Biochemist: The target is the ribosomal silencing factor RsfS, and the binder is a 71-residue helical minibinder.
Target sequence: MTEMNKNSSQPVQNDTSAGKDKVRSTELARLAISALEDKKAEDVRVIDIEEVSVLADYFIIATGNNRTQVQAMADEVEMRLGKAGAAPRQIEGYQAANWILLDFGDVIIHLFDAQNRLFYDLERIWKDGTQIDPDAL
Starting binder sequence: QEEEEAEKFISIFERLRKLFKENEDDEEEVIRAFKRVVKELRGFDRVVVYTARLFAARLLERARRRRRRRR

The two are predicted to dock like this:
């Protein structure tokens, strides 16, 4: 399989950003959203933060109803993004699964159970970003 | 337990946000606030610490962008 042919990175029109790989990060975000939806994630929020942060292009937040579902959501996201050539830089919180963070660099994903989704209110932290309808990606 | 940890996290975040708002053009104060957050989060779950680091980095980047625009 090994293909060192990544030089299809030509002319993205996002001139105001250092991230020339916005097409790639959008593709990864779509895959993550699809994985979450297939695992019946609730209240999926997608925030485009490229204009307000150099840390990532997208933050994705979703809710599962129990530990097993939250872990399954994380597993599916990791599997699908892995098939697309993206390995996580870090996964935190997998064991407890009341809050799992998956850091793919340009896409950062937070998965909560319902109780911790309310307690931590991460959407408020990123409200300066552009809210994106998950169905429109 | 998780509720207590979340309440402490929120309290730390609210203090950080307040310090940042009061000093948003002062990179040195933002860095000081970040170091304080890291110190107060010792012993917290790694997901909490990692998330706080991401948030603080975003606040610092906003401060740097505002300084560049004023120049």
């Amino acid at each position: 399989m090994t293909e060192m042919n990544k030089n299809s990175s030509q002319p993205v029109q996002n001139d105001t950003s250092a991230g020339k790989d916005k097409v790639r990060s959008t593709e990864l975000a779509r895959l993550a959203i699809s994985a979450l939806e297939d695992k019946k994630a609730e209240d999926v929020r997608v925030i485009d933060i490229e204009e307000v942060s150099v840390l990532a292009d997208y933050f994705i937040i979703a809710t599962g109803n129990n530990r097993t579902q939250v872990q399954a959501m994380a597993d599916e996201v990791e599997m699908r993004l892995g098939k697309a050539g993206a390995a996580p830089r870090q996964i935190e919180g997998y064991q407890a699964a009341n809050w799992i963070l998956l850091d793919f660099g340009d896409v950062i994903i937070h998965l909560f159970d319902a109780q911790n989704r309310l307690f931590y209110d991460l959407e408020r932290i990123w409200k300066d970003g552009t809210q994106i309808d998950p169905d429109a990606l | 337990q998780e509720e207590e940890e979340a309440e402490k996290f929120i309290s730390i975040f609210e203090r950080l946000r307040k310090l940042f708002k009061e000093n948003e053009d002062d990179e040195e104060e933002v860095i000081r606030a970040f170091k304080r957050v890291v110190k107060e989060l010792r012993g917290f779950d790694r997901v909490v610490v990692y998330t706080a680091r991401l948030f603080a980095a975003r606040l610092l980047e906003r401060a740097r962008r505002r300084r560049r625009r004023r120049r």
Where on the target is the site?

Structural biologist: It combines a helical stretch with Gln115, Phe119, Tyr120, Ile125 and Trp126, strand residues such as Glu92, Trp99 and Ile108, and loops carrying Ile49, Glu50, Glu51 and Asp57. It is greasy and aromatic in the middle, with acidic patches around it. Every structure and every outcome here is a computer prediction, scored from modelled interfaces, not a measurement.

Biochemist: Take E2T, E3V and L54F together: two acids near the start of the binder's helix 1, and a leucine in helix 3. What do the old residues touch, and is the variant predicted to bind more strongly?

Structural biologist: The starting design has no reliable modelled pose, so no contacts can be assigned to them. No, the variant is predicted to bind more weakly, and the start remains the running best. The new pose is equally unreliable, so contacts cannot explain the result.

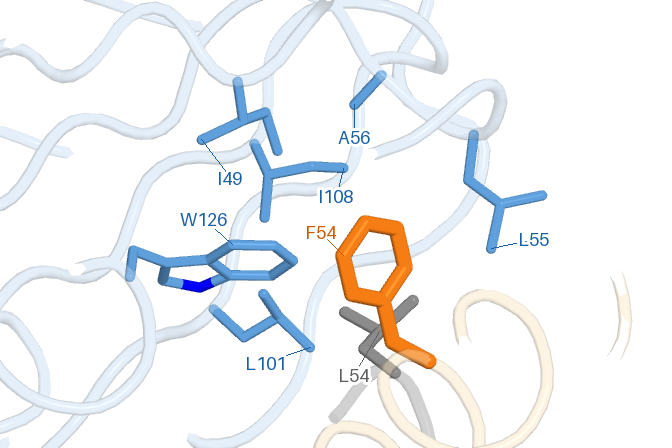
Close-up of L54F, with the old side chain in gray, the new one in orange and target residues including Ile49, Ile108 and Trp126 in blue. Only one of the repeated predictions is pictured each time, with dashes for its possible hydrogen bonds; the text follows the consensus of the predictions, so the two can differ.

Biochemist: Next come E5N, A6R and F9Y in helix 1 with Y50W in helix 3, again with no dependable contacts beforehand. Does this variant lose or gain affinity relative to the running best?

Structural biologist: It is predicted to lose affinity, and none of the four is kept. Trp50 is bulkier than tyrosine and Tyr9 adds a hydroxyl to a greasy ring, but without a trustworthy pose neither can be blamed.

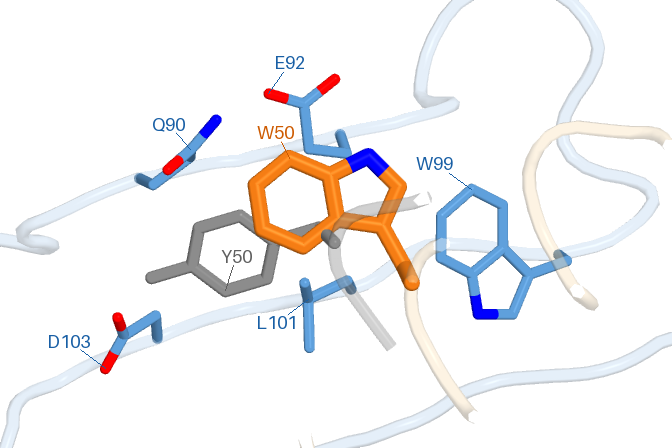
Close-up of Y50W, with target residues Gln90, Glu92, Trp99, Leu101 and Asp103.

Biochemist: Categorise R17K, F55T, R58A and R65A, made on the same start: affinity-enhancing, affinity-reducing or affinity-neutral?

Structural biologist: Affinity-reducing, by prediction, so the start still stands. The set removes two positive charges and an aromatic ring. That may matter beside an acidic, aromatic site, but the model places no contacts securely enough to show it.

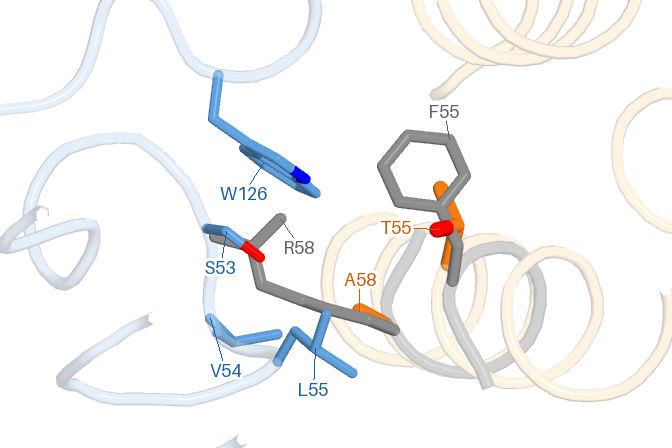
Close-up of R58A and F55T, with the old binder laid onto the new pose and target residues Ser53, Val54, Leu55 and Trp126.

Biochemist: A6R, F9L, Y50F and R58L are the next replacements, with the old contacts still unassigned. Is this variant predicted to bind more strongly?

Structural biologist: No, it is expected to bind more weakly, and the running best is unchanged. Leu58 is greasy where arginine is charged, and Phe50 lacks tyrosine's hydroxyl. With no credible pose, the cause stays open.

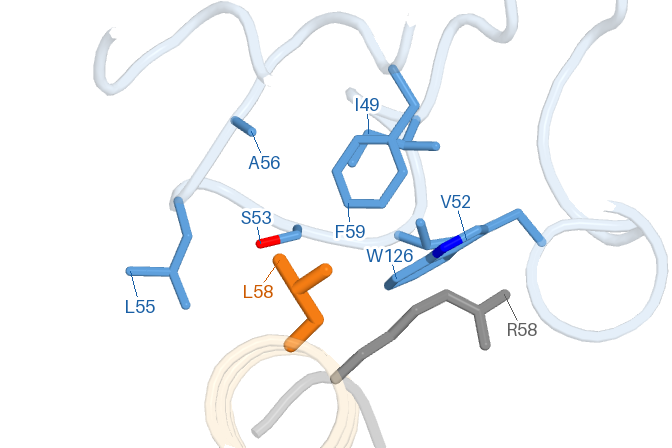
Close-up of R58L, with target residues including Ile49, Leu55, Phe59 and Trp126.

Biochemist: Now E14D in helix 1, with V47K and Y50A in helix 3, from the same unplaced start. Loss or gain?

Structural biologist: A predicted loss, and the start is retained. Lys47 puts a charge where a small greasy side chain was, and Ala50 removes a whole ring. Either could hurt, though the contacts don't settle it.

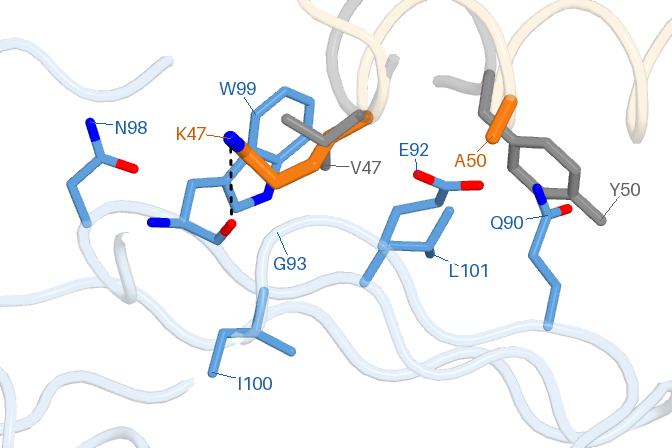
Close-up of V47K and Y50A, with target residues including Gln90, Glu92, Trp99 and Leu101.

Biochemist: Categorise E2L, A6G, I10V and I12T, all in helix 1 and all still without assigned contacts in the start.

Structural biologist: Affinity-enhancing, by a large predicted margin. All four are carried forward in a new running best, which now has a usable pose. Leu2 lies against Gln115, Asn116, Phe119 and Tyr120, Val10 meets Arg124, Gly6 only grazes Phe119 and Tyr120, and Thr12 has no steady contact. Swapping an acid for a greasy side chain beside those aromatics probably helps, but the four changes came together.

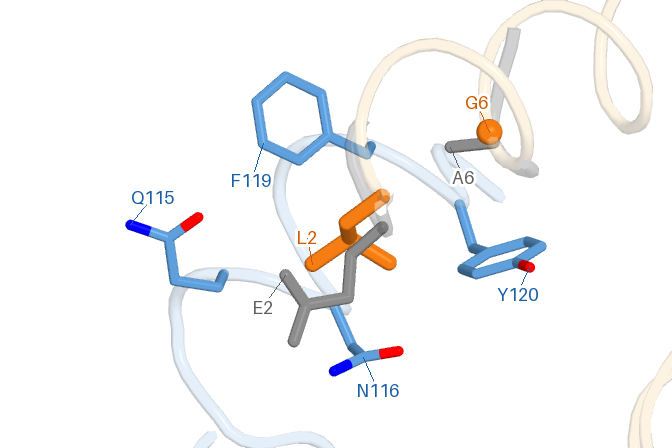
Close-up of E2L and A6G, with the old binder laid onto the new pose and target residues Gln115, Asn116, Phe119 and Tyr120.

Biochemist: On that design, consider L2W, E3W, V47W and R58V. Leu2 has the contacts just described, Glu3 touches Phe119, and Val47 sits on Glu92 and Trp99. Arg58 contacts Ile49 and Trp126, pairs with Asp57 in a salt bridge, and hydrogen-bonds to the backbone of Gly105. Is the variant predicted to bind more strongly?

Structural biologist: No, it is predicted to be far weaker, and the running best holds. The reliable pose disappears. Three bulky tryptophans and a lost positive charge are plausible causes, but they cannot be separated.

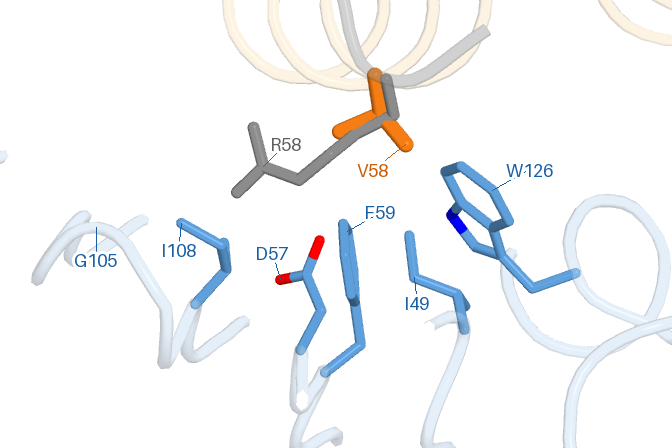
Close-up of R58V, with the variant laid onto the earlier design's pose and target residues including Ile49, Asp57, Gly105 and Trp126.

Biochemist: E14W, R46K, T51K and L54E come next. Glu14 forms a salt bridge with Arg124 and Arg46 one with Glu92; Thr51 touches Trp99 and His110, and Leu54 touches Ile108. Does the variant lose or gain affinity?

Structural biologist: It is predicted to lose a great deal, so nothing is kept. No dependable pose survives. A likely contributor is Glu54, which would set a charge against greasy Ile108.

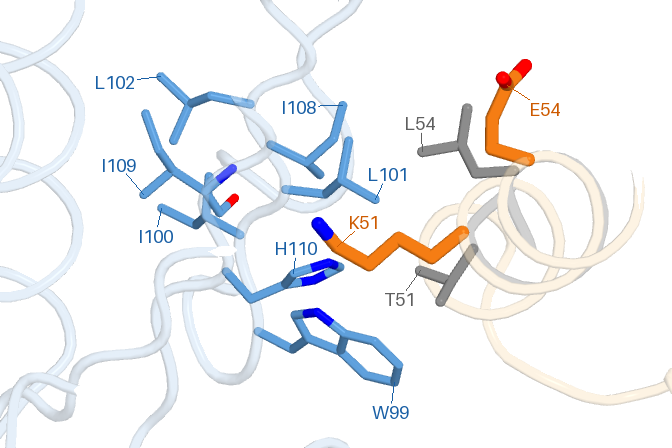
Close-up of T51K and L54E, with the variant laid onto the earlier design's pose and target residues including Trp99, Ile108 and His110.

Biochemist: Categorise L2S, E5V, F9W and V47F. Leu2 and Val47 are as before, Glu5 hydrogen-bonds to Tyr120, and Phe9 nestles among Trp99, Tyr120, Leu122 and Ile125.

Structural biologist: Strongly affinity-reducing, as modelled; the running best stays. The pose is lost again. Ser2 is small and polar where leucine met aromatics, while Trp9 and Phe47 are larger than what they replace. Any of these could contribute.

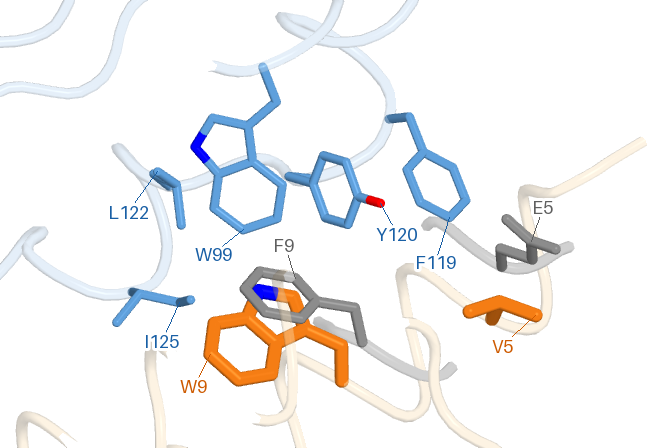
Close-up of F9W and E5V, with target residues Trp99, Phe119, Tyr120, Leu122 and Ile125.

Biochemist: L2P, L54W and R58T are made on the same running best, where Leu2, Leu54 and Arg58 keep the contacts already given. Is stronger binding predicted?

Structural biologist: No, much weaker binding is predicted, and the three are dropped. This time there is a pose to read. Pro2 reaches only Phe119. Trp54 gains a broad set of neighbours, including Ile49, Phe59, Ile108 and Trp126. Thr58 touches Ser53 and Trp126 but has no salt bridge to Asp57, and Arg65 and Arg66 lose theirs to Glu50 and Glu51. More greasy contact at 54 apparently doesn't make up for the lost charge pairing.

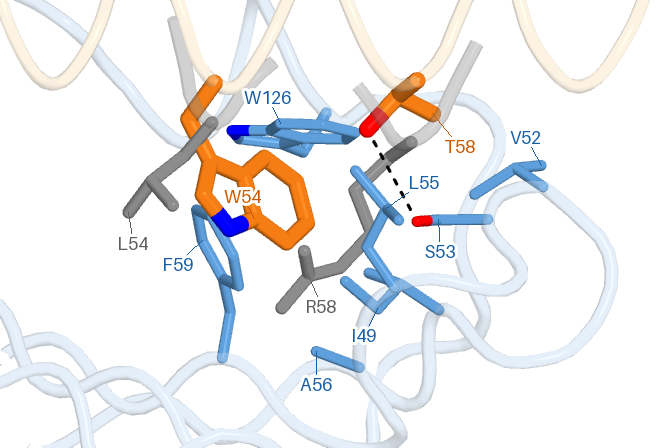
Close-up of L54W and R58T, with target residues including Ile49, Ser53, Phe59, Ile108 and Trp126.

Biochemist: What of L2E, R17K, E40K and F55I? Arg17 hydrogen-bonds to the backbone of Ile125, Glu40 in helix 2 has no steady contact, and Phe55 lies on Ile125 and Trp126. Loss or gain?

Structural biologist: A large predicted loss, leaving the running best in place. The confident pose goes. Glu2 restores the starting acid beside Phe119 and Tyr120, a plausible part of the problem, though Ile55 also gives up an aromatic ring.

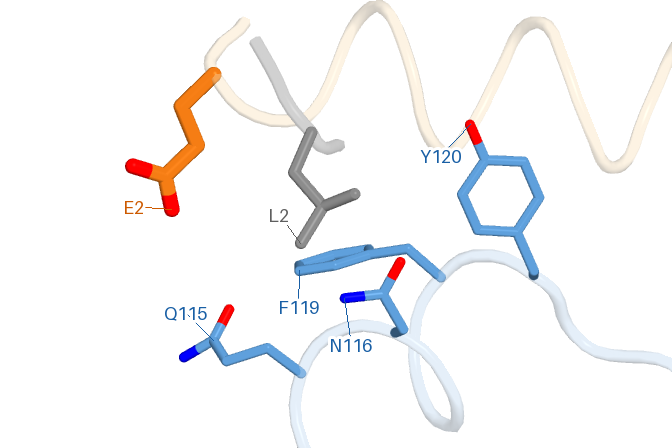
Close-up of L2E, with the variant laid onto the earlier design's pose and target residues Gln115, Asn116, Phe119 and Tyr120.

Biochemist: Categorise E7D, F44W, F55Y and E61D. Glu7 brushes Phe119, Phe44 in a loop brushes Tyr120, Phe55 is as before, and Glu61 touches nothing steadily.

Structural biologist: Affinity-reducing by a wide predicted margin, so none is adopted. The pose is no longer reliable. Tyr55 would bring a polar hydroxyl into a greasy spot, which may be unwelcome, but the evidence doesn't single it out.

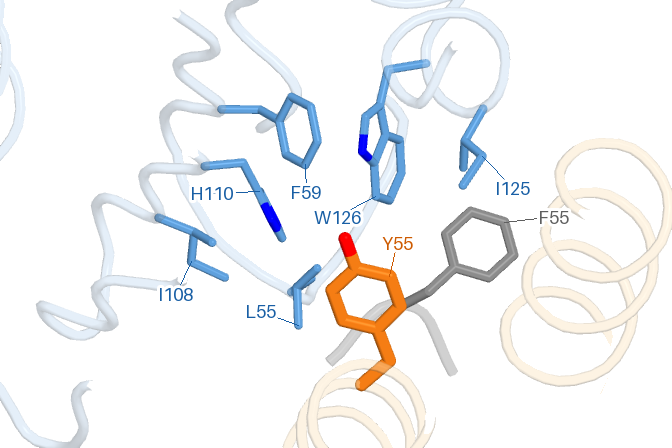
Close-up of F55Y, with target residues including Phe59, Ile108, Ile125 and Trp126.

Biochemist: Now L16F, R17K, R58A and R65A. Leu16 has no steady contact, Arg17 and Arg58 are as described, and Arg65 pairs with Glu50. Is the variant predicted to bind more strongly?

Structural biologist: No, weaker binding is predicted, and the running best remains. Lys17 keeps the hydrogen bond to the Ile125 backbone, but Ala58 touches only Leu55 and Ala65 nothing steady. The salt bridges from Glu14 and Arg66 also vanish. Lost charge pairing is the likeliest reason.

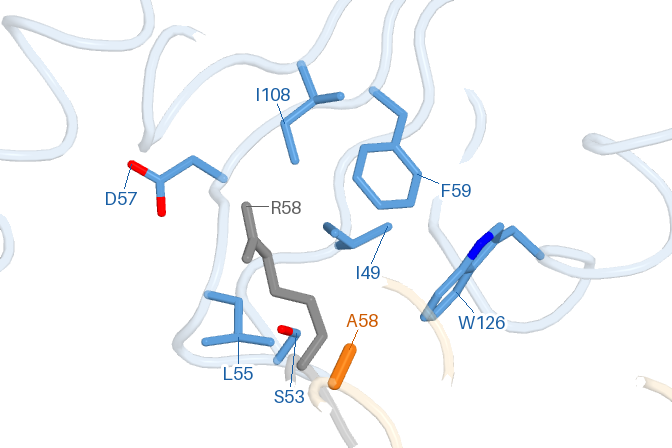
Close-up of R58A, with target residues including Ile49, Asp57, Phe59 and Trp126.

Biochemist: F9W, E14Q, V47M and R66N follow. Phe9 sits in its greasy pocket, Glu14 pairs with Arg124, Val47 meets Glu92 and Trp99, and Arg66 pairs with Glu51. Does affinity rise or fall?

Structural biologist: It is predicted to fall sharply, and the running best is untouched. No firm pose remains. Gln14 and Asn66 are uncharged, so neither can form the salt bridge it replaces, which may well contribute.

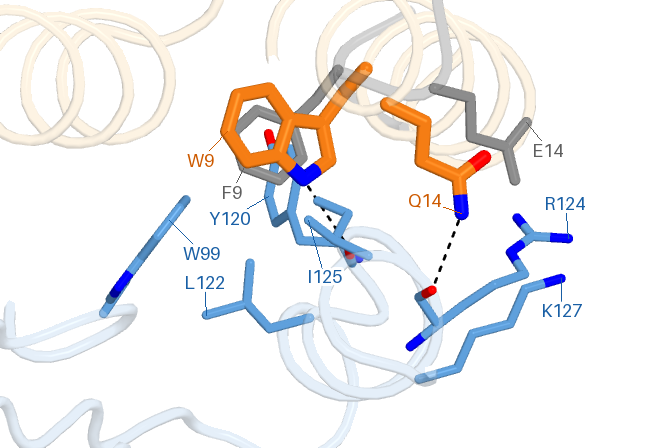
Close-up of F9W and E14Q, with target residues including Trp99, Tyr120, Arg124 and Ile125.

Biochemist: Categorise L2N, R17K and R66L, where the old residues have the contacts already given.

Structural biologist: Strongly affinity-reducing, according to the model, so they are set aside. The pose fails here too. Asn2 is polar where leucine lay on aromatics, and Leu66 cannot pair with Glu51; both are reasonable suspects.

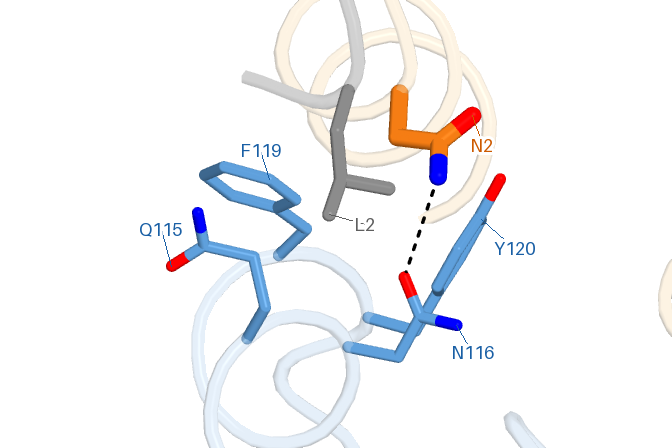
Close-up of L2N, with target residues Gln115, Asn116, Phe119 and Tyr120.

Biochemist: Next, F9N, F44M, R62M and R66Y. Arg62 is the newcomer: it hydrogen-bonds to the backbone of Ile49, touches Glu51 and forms a salt bridge with Asp128. Is stronger binding predicted?

Structural biologist: No, far weaker, and the running best carries on. The pose is lost. Asn9 replaces a ring with a small polar group, and two positive charges facing acids disappear, so the inferred damage has several possible sources.

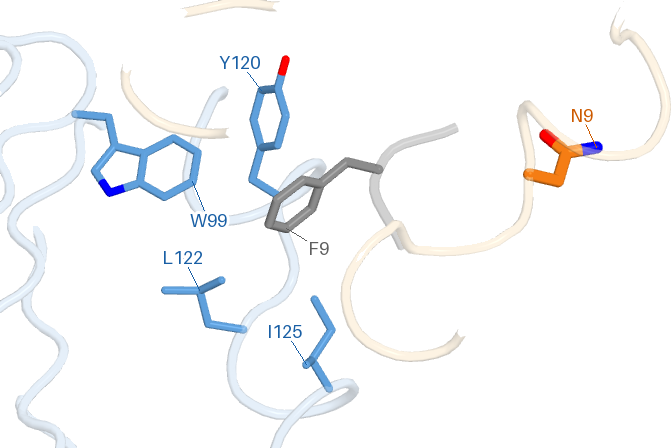
Close-up of F9N, with the variant laid onto the earlier design's pose and target residues Trp99, Tyr120, Leu122 and Ile125.

Biochemist: Consider L2Q, E5N, F13M and R17K, all in helix 1. Phe13 touches Ile125; the others are as before. Loss or gain?

Structural biologist: A predicted loss, so the running best is kept. Gln2 holds on to Phe119 alone, and Asn5 only grazes Tyr120. Met13 still meets Ile125, and Lys17 keeps its hydrogen bond. Arg65 and Arg66 lose their salt bridges. Polar Gln2 probably suits the aromatic surface less well than leucine.

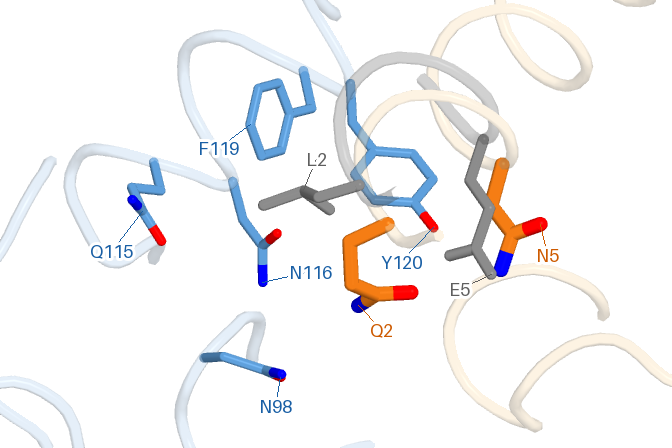
Close-up of L2Q and E5N, with target residues including Gln115, Asn116, Phe119 and Tyr120.

Biochemist: Categorise E5N, R17K and E61A. Glu5 hydrogen-bonds to Tyr120, Arg17 to the Ile125 backbone, and Glu61 has no steady contact.

Structural biologist: Affinity-enhancing, by prediction, and all three are carried into a new running best. Lys17 keeps its hydrogen bond and gains a salt bridge with Asp128. Asn5 barely meets Tyr120, and Ala61 still touches nothing steadily. Arg65 loses its pairing with Glu50. Removing two negative charges near an acidic site may help, though no single change can be credited.

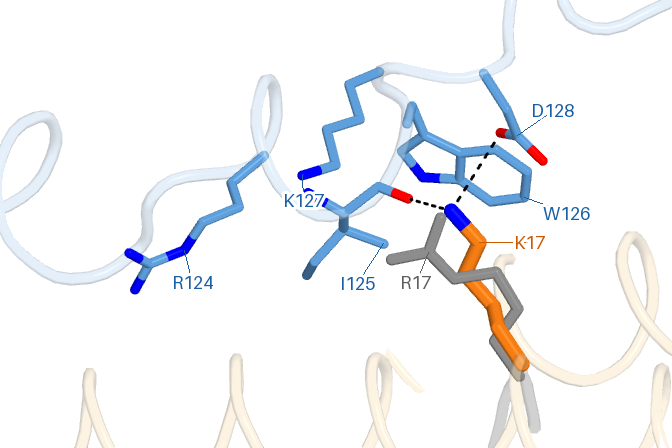
Close-up of R17K, with target residues Arg124, Ile125, Trp126, Lys127 and Asp128.

Biochemist: On that design, take F13M, E14L, E40K and R58K. Phe13 touches Ile125, Glu14 pairs with Arg124, Glu40 is free of steady contact, and Arg58 contacts Ile49, pairs with Asp57 and hydrogen-bonds to the Gly105 backbone. Is stronger binding predicted?

Structural biologist: Yes, it appears to bind more strongly in the model, and all four replacements are kept. Lys58 preserves those interactions and also touches Trp126. Met13 stays on Ile125, Leu14 only skims Arg124 and Ile125, and Lys40 remains without steady contact. Arg65 regains its salt bridge with Glu50. Lysine keeps the positive charge at 58, which probably matters, but the gain belongs to the set.

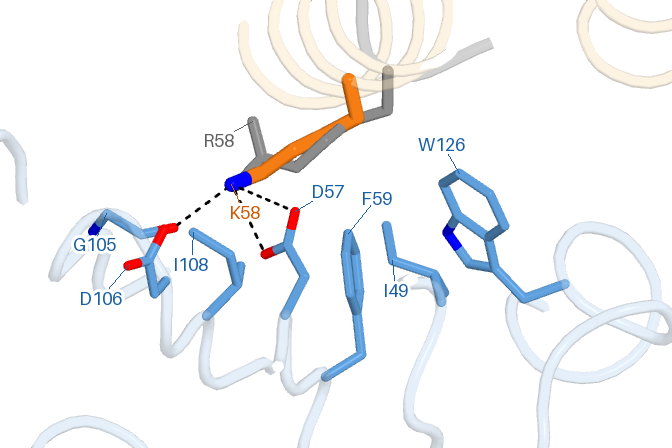
Close-up of R58K, with target residues including Ile49, Asp57, Gly105 and Trp126.

Biochemist: Which design is the overall best?

Structural biologist: This last one, predicted to be far better than the start and with a confident modelled interface.
Final binder sequence: QLEENGEKFVSTMLRLKKLFKENEDDEEEVIRAFKRVVKKLRGFDRVVVYTARLFAAKLLARARRRRRRRR

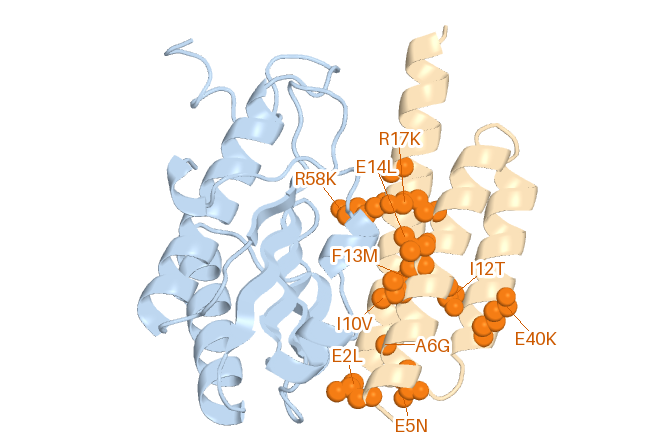
The whole final complex, with the target in pale blue, the binder in pale orange and the side chains that differ from the start as orange spheres.

Biochemist: So what does this target want from a binder?

Structural biologist: The predictions favor a greasy core with a positively charged rim. At position 2, they favor leucine against Phe119 and Tyr120; the polar, acidic, proline and tryptophan versions all sit in weaker variants. Phe9 fills the space among Trp99, Tyr120, Leu122 and Ile125, and no substitute there appears in an improved design. In helix 3, Val47 on Trp99, Leu54 on Ile108 and Phe55 on Ile125 and Trp126 follow the same pattern, while Tyr50 adds a hydrogen bond to Asp103.

Around that core, basic side chains face acids: Arg46 with Glu92, residue 58 with Asp57, Arg62 with Asp128, Arg65 with Glu50, and Arg66 with Glu51. At 58, arginine and lysine both serve, whereas every uncharged replacement falls in a weaker variant. Lys17 can reach Asp128, but it also occurs in several losing sets, so it isn't enough alone. The salt bridge from Glu14 looks dispensable, at least alongside the other final changes.

What to avoid, then, is acid or polarity at position 2, extra bulk at 9 or 47, and loss of positive charge along the end of helix 3. These lessons keep some doubt, because the replacements always came in groups.